# Side-chain replacements in a minibinder against a bacterial DUF2190 family protein

A tyrosine on a β-strand was the most distinctive residue of the binding site on the target, a bacterial DUF2190 family protein. The site combined hydrophobic and charged strand residues with a short nonpolar helix and several loops. All structures and binding effects described here were inferred by computation, not measured.

Target sequence: MTTISQADPVAEAVKNMIPPAQSGISYVAKRYIVEDLASGNANAFAFAVQNPEGVDCIVTNVIVDITTAGGTASSVLDVDVVASATDTGDKIIDGLDLNATGVGDRHDNAGTNGGEPKKWDKKDGTNDYVTGKILVQNAASLAGKVIIEYVPLS

Starting 90-residue minibinder: DEKIKPYIKTIKKNGYEIIILIRQDEEDPYYFEVIILIKNKKGQVLAFPYELYLPGEEFTKKTAKRIVKAVIELLNDVDWSEVKEYFENN

Here is the predicted structure of the unmutated complex.
Amino acid sequence: MTTISQADPVAEAVKNMIPPAQSGISYVAKRYIVEDLASGNANAFAFAVQNPEGVDCIVTNVIVDITTAGGTASSVLDVDVVASATDTGDKIIDGLDLNATGVGDRHDNAGTNGGEPKKWDKKDGTNDYVTGKILVQNAASLAGKVIIEYVPLS
Amino acid sequence: DEKIKPYIKTIKKNGYEIIILIRQDEEDPYYFEVIILIKNKKGQVLAFPYELYLPGEEFTKKTAKRIVKAVIELLNDVDWSEVKEYFENN
């Protein structure tokens, strides 16, 4: 193969990045938790995550990547910082559609009550869980990932 | 107007799950944020954020796929023993 390719400006910009880990320094200003979404019936939890830090944090975003639709037209997801693995709220994400593949976060799924970053109390504090609850209809086929983006406060 | 959605591509490489998260910078539309998340089997995650200056590009699925292709090639340059040491020291 002797075809001469023109340089893609996007590819050239990426080639100038220092590869992960080669500097010996990991970026730690924001931290990430990545978990699989659990399928389930309405009122089941697609995820429930306790703050792993010994300090209070701010949850700056929750990013939901649906790779398999949940299977029902009206199933939705609410996400919030709450007091237990079985509590729910809607202040981060309110009514994200679970029956479509794609990526959503607090910015495009604010709904009526959501879109806020939230304080995530330290492990074993009062509001130390981030939960995502399946509502309205079942999401029995749901597959994908949740990414919790957060910053420790101290 | 439509909010710009992040783009995510997940691959597996060298025993790790690699999540390539791409989004437009909210403060400066000429910058694209690329975050490479490396997740091990214990569920621990390392994050490597980058800012790409791409003033001639719109944030679209096509542009995001071009970034992903180039990032996958960049991952061939990773020293995976250093990644392992990062996990062991944290």

At the start, binder I35, L37 and A47 lay against that tyrosine, target Y32. Each step applied script-chosen replacements to the working design, the best sequence up to that point.

## Step 1: L54V

L54V, applied to the starting binder, yielded equivalent predicted binding and was not kept. The loop leucine had rested on target V10, and the shorter valine preserved this nonpolar contact while also reaching target P9.

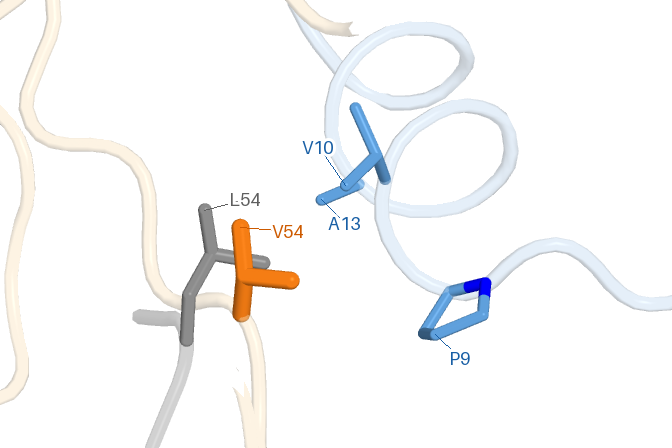
L54V near target P9, V10 and A13, with the old side chain gray, the new one orange and target residues blue. These views use one predicted model apiece and draw its polar contacts as dashes; the discussion ignores those that don't recur across predictions.

## Step 2: E57I

When E57I was tried, modelled binding held steady, so the glutamate stayed. This loop position shifted from target V10 to target P9. Elsewhere, binder V45 met target Y32, and binder Y86 stopped packing against target I25.

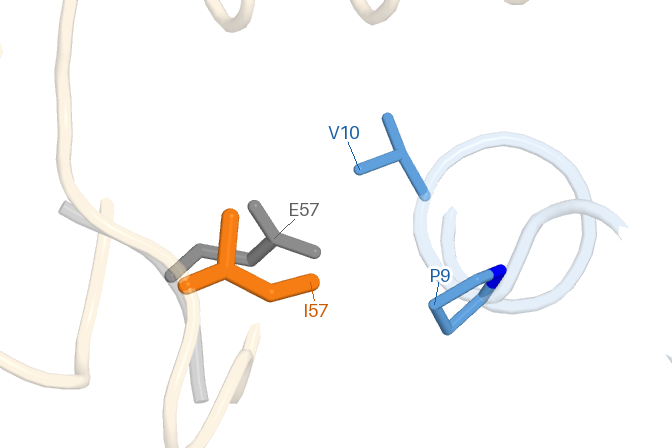
E57I beside target P9 and V10.

## Step 3: I8V

The I8V variant was predicted to bind as well as the working design and was not adopted. In the first strand, valine retained isoleucine's contacts with target D65 and V103 and added target I147, which binder L37 lost. The position apparently tolerated a smaller branched side chain.

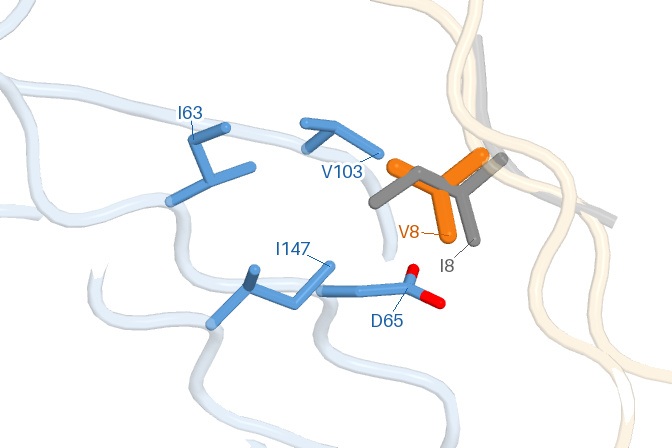
I8V among target I63, D65, V103 and I147.

## Step 4: I36P

The I36P variant was kept, with better predicted binding. The third-strand isoleucine had leaned on target P20, whereas proline had no persistent target partner. Packing of binder D77 and Y86 against target P19 and A21, respectively, also disappeared. These losses did not explain the gain; an effect of proline's constrained backbone on the binder's shape was one possibility.

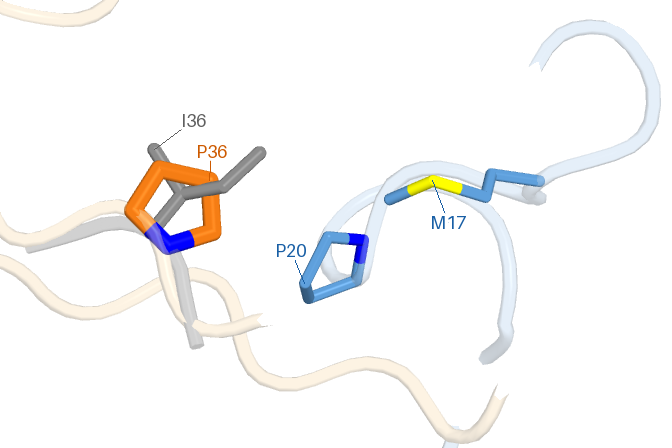
I36P with target M17 and P20.

## Step 5: E57I

According to the model, E57I in the new working design probably left recognition of the target intact. Isoleucine only grazed target V10, where glutamate had packed, and was not retained. Added hydrophobicity in this loop again brought no evident benefit.

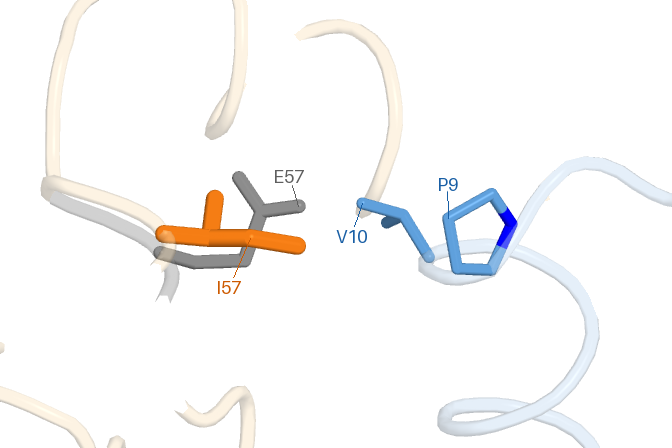
E57I near target P9 and V10.

## Step 6: I19L

I19L yielded a binder predicted to equal the working design and was set aside. The second-strand isoleucine had contacted target K145, while leucine reached target V34 and I147 as well. The two isomers, alike in size and hydrophobicity, seemed interchangeable.

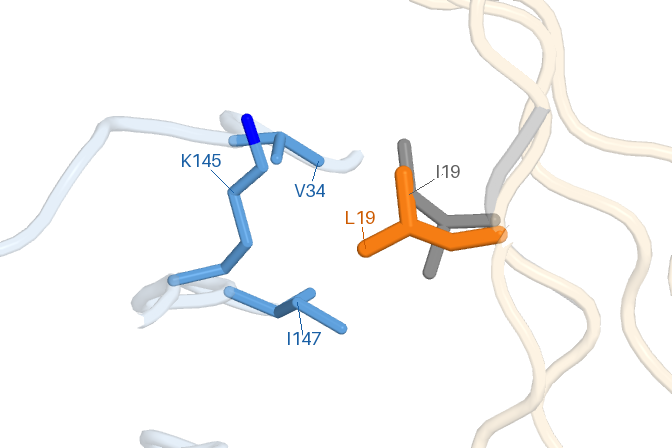
I19L facing target V34, K145 and I147.

## Step 7: E57I+T63I

With E57I+T63I, computed binding stayed level, and neither replacement was kept. Loop residue 57 loosened its contact with target V10, which residue 63 in the binder's first helix merely brushed as either threonine or isoleucine. Binder L54 also lost its packing there.

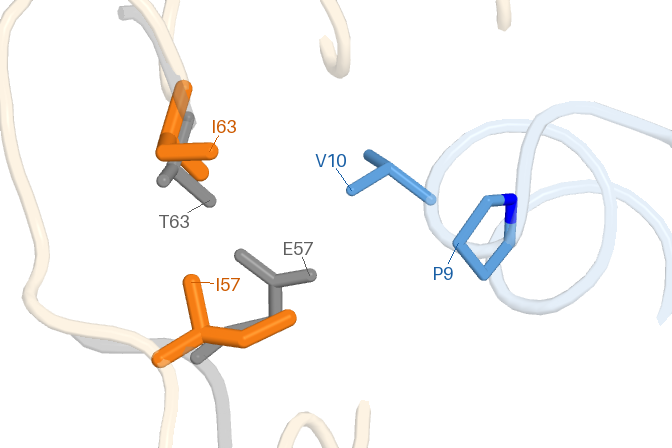
E57I+T63I around target P9 and V10.

## Step 8: E17Q+I35Y

The E17Q+I35Y variant was predicted to be a far worse binder and was rejected. In the second strand, neutral glutamine still touched target K145 but could not maintain glutamate's salt bridge. In the third, tyrosine met target Y32 as isoleucine had. The lost charge pair, the added bulk or both could have been responsible.

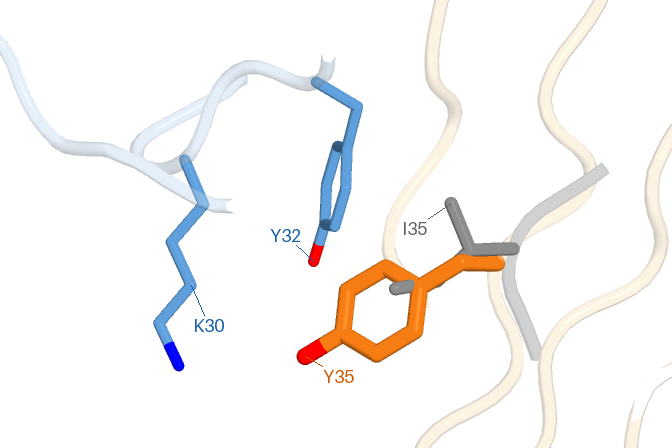
I35Y beside target K30 and Y32.

## Step 9: R66K

The R66K variant brought no predicted gain or loss, and arginine remained. Lysine in the first helix kept the contact with target V10 but lost the salt bridge to target D8, suggesting that this charge pair was dispensable.

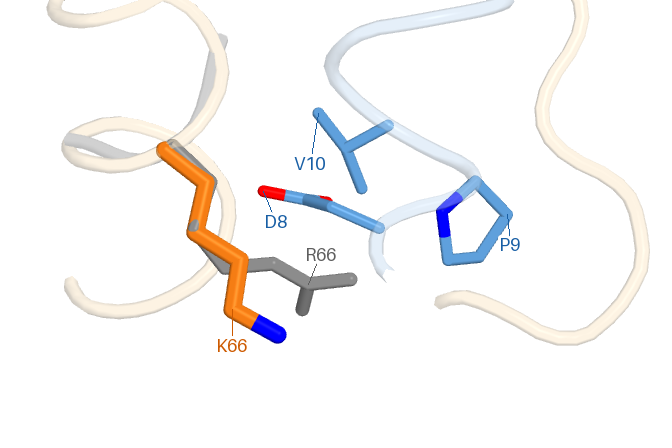
R66K with target D8, P9 and V10.

## Step 10: E26N

In the model, E26N probably left target recognition unchanged, and it was not carried forward. The loop glutamate had only skimmed target H107, and asparagine made no lasting contact, consistent with a peripheral position.

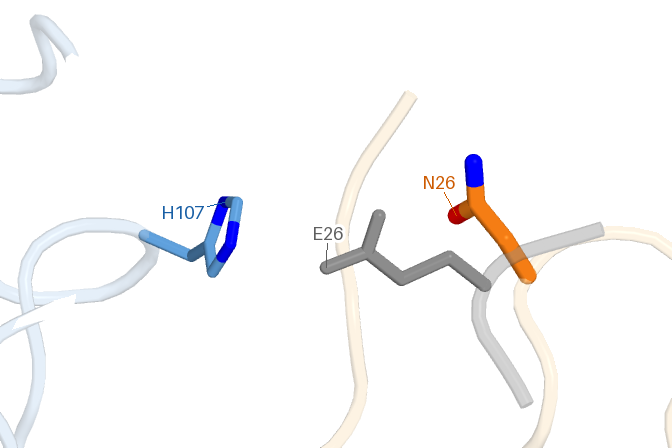
E26N near target H107.

## Step 11: F48L

F48L yielded a tighter predicted binder and entered the working design. The loop phenylalanine had rested against target P20; leucine had no stable target contact, while binder L74 gained one with target V14. That contact had also appeared in neutral steps, so it was an insufficient explanation. As with I36P, improvement accompanied withdrawal from target P20, hinting that bulk there was unhelpful.

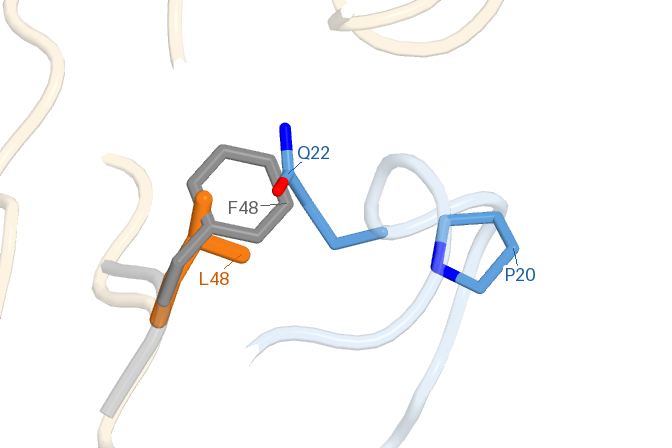
F48L beside target P20 and Q22.

## Step 12: I8N+P49V

When I8N+P49V was tried, modelled binding dropped sharply, and the pair was discarded. First-strand I8 had contacted target D65 and V103, and binder loop residue P49 had grazed target Y27. The variant could not be placed reliably on the target, leaving its contacts unknown. A polar amide may have suited target V103 poorly, or the loop may have needed proline's rigidity.

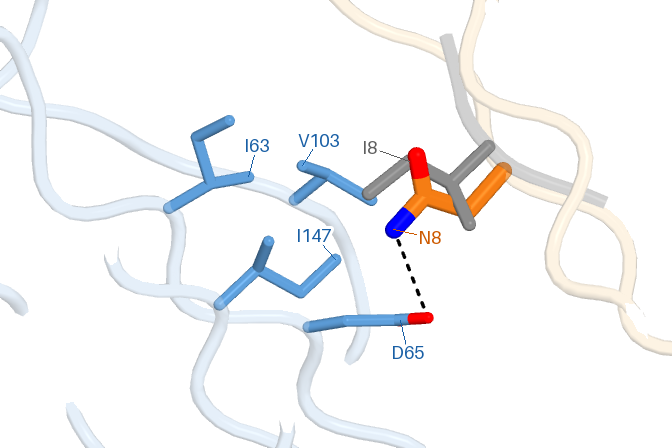
I8N with target I63, D65, V103 and I147.

## Step 13: K5R

The K5R variant was computed to be as good a binder as the working design and was not adopted. Arginine in this loop preserved lysine's salt bridge with target D108, though not its packing, so either positive side chain appeared adequate.

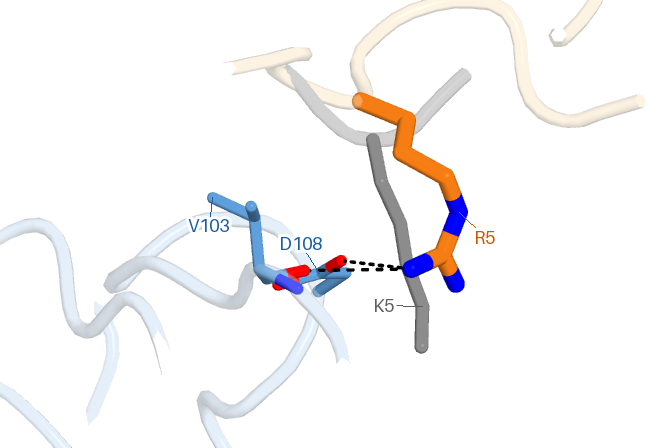
K5R near target V103 and D108.

## Step 14: A47S

The A47S variant neither gained nor lost predicted affinity, so alanine stayed. Both small side chains fitted against target Y32 from the fourth strand, and the added hydroxyl formed no hydrogen bond to the target.

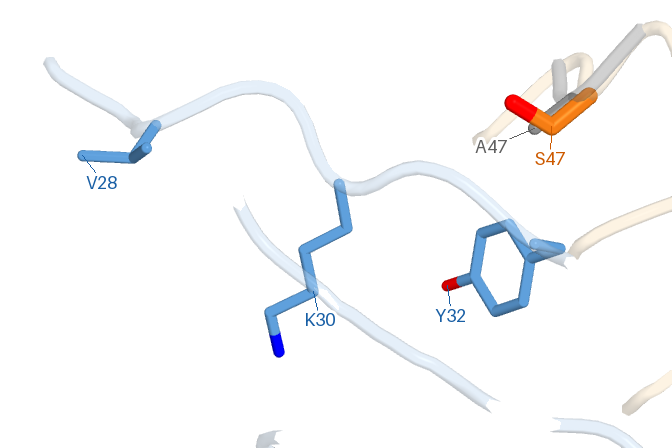
A47S facing target V28, K30 and Y32.

## Step 15: I19M

The model indicated that I19M probably impaired recognition of the target, and it was rejected. Methionine kept the second-strand contacts with target V34 and K145 and added target I147, the same partners leucine had reached without penalty. Its greater flexibility may have been costly, as may a new approach of binder K39 to the like-charged target K145.

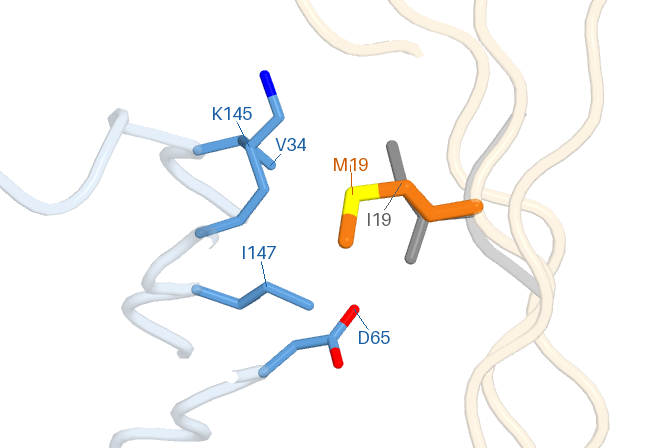
I19M among target V34, D65, K145 and I147.

## Step 16: P49I+E57L

P49I+E57L yielded a looser predicted binder and was dropped. Binder residue 49 exchanged a marginal contact with target Y27 for equally faint ones with target P19, P20 and Y32, while binder L57 only brushed target V10, where glutamate had packed. Both variants lacking P49 fared worse, which suggested a role for this loop proline, although neither isolated it.

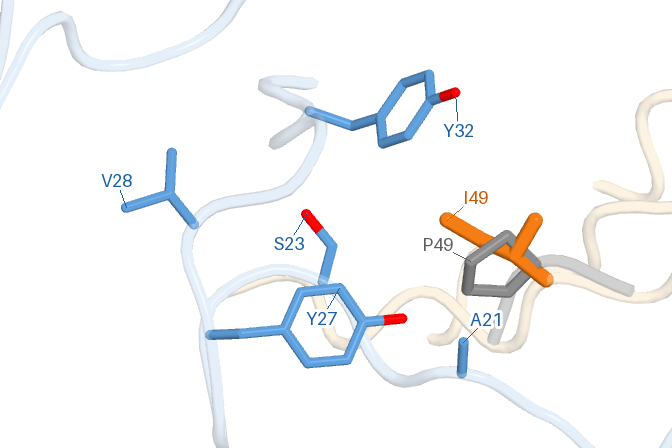
P49I with target A21, S23, Y27, V28 and Y32.

## Step 17: P6K+I8V

With P6K+I8V, modelled binding rose, and both first-strand replacements were kept. Lysine retained proline's contacts with target V103 and D105 and added salt bridges to target D105 and D108. Valine, like isoleucine, lay against target D65 and V103. Elsewhere, binder T10, V45 and Y50 gained contacts with target K145, Y32 and P20, respectively.

Because I8V alone had been neutral, a positive charge beside the target's acidic loop was the likelier cause. However, that comparison came from an earlier design, and P6K was never tested alone.

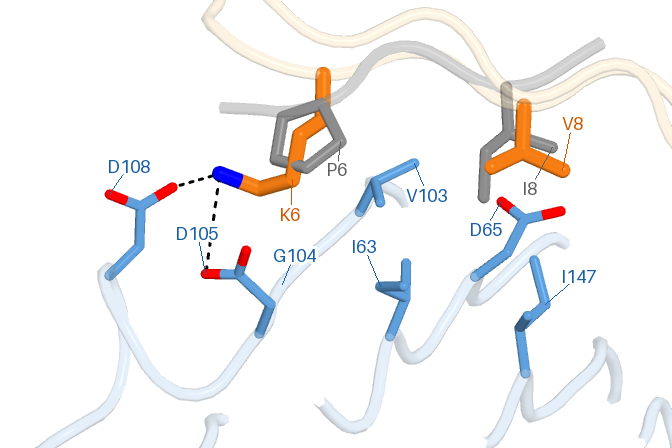
P6K+I8V against target I63, D65, V103, G104, D105, D108 and I147.

## Step 18: I19W

The I19W variant was predicted to bind far worse than the working design and was discarded. Tryptophan still contacted target V34 and K145, but the latter lost its salt bridge with binder E17 and its packing with binder T10. Binder E26 also approached the like-charged target D105. The large ring probably displaced its neighbours around the second strand.

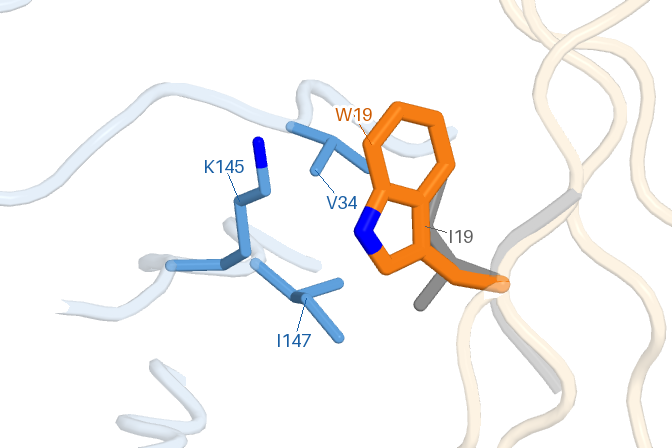
I19W beside target V34, K145 and I147.

## The final design: P6K+I8V+I36P+F48L

The best design came from step 17. It was predicted to bind far better than the starting minibinder, and its interface was modelled with confidence.

Final sequence: DEKIKKYVKTIKKNGYEIIILIRQDEEDPYYFEVIPLIKNKKGQVLALPYELYLPGEEFTKKTAKRIVKAVIELLNDVDWSEVKEYFENN

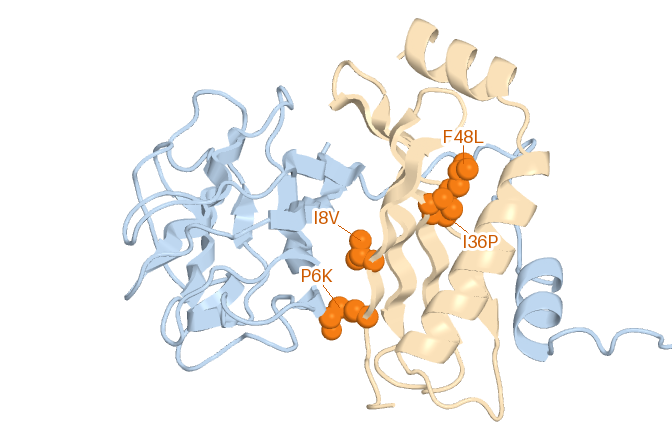
The whole final complex, with the target pale blue, the binder pale orange and the side chains that differ from the start as orange spheres.

## What the predictions favored

The favored interface rested largely on nonpolar packing. Binder L37, V45 and A47 covered target Y32, while binder L52, L54, I67 and A70 met the target helix bearing V10 and V14. Binder Y50 and E51 lay along target M17 to P20, with a backbone hydrogen bond from E51 to target I18. Most of these positions were never varied, so their importance was inferred from contacts alone.

Against the target's strands, the predictions favored compact, branched hydrophobic side chains: isoleucine or valine at binder position 8, and isoleucine or leucine at 19. Complementary charges flanked them, with binder K6 meeting target D105 and D108, and binder E17 meeting target K145. The latter bridge was missing in two of the poorest variants. Near target P20, proline at binder position 36 and leucine at 48 were preferred despite making less contact.

The predictions argued against methionine and especially tryptophan at binder position 19. Asparagine at 8, glutamine at 17, tyrosine at 35, leucine at 57 and removal of P49 were also suspect, although each was tested only in a pair. Adding hydrophobic side chains near target V10 offered no predicted advantage.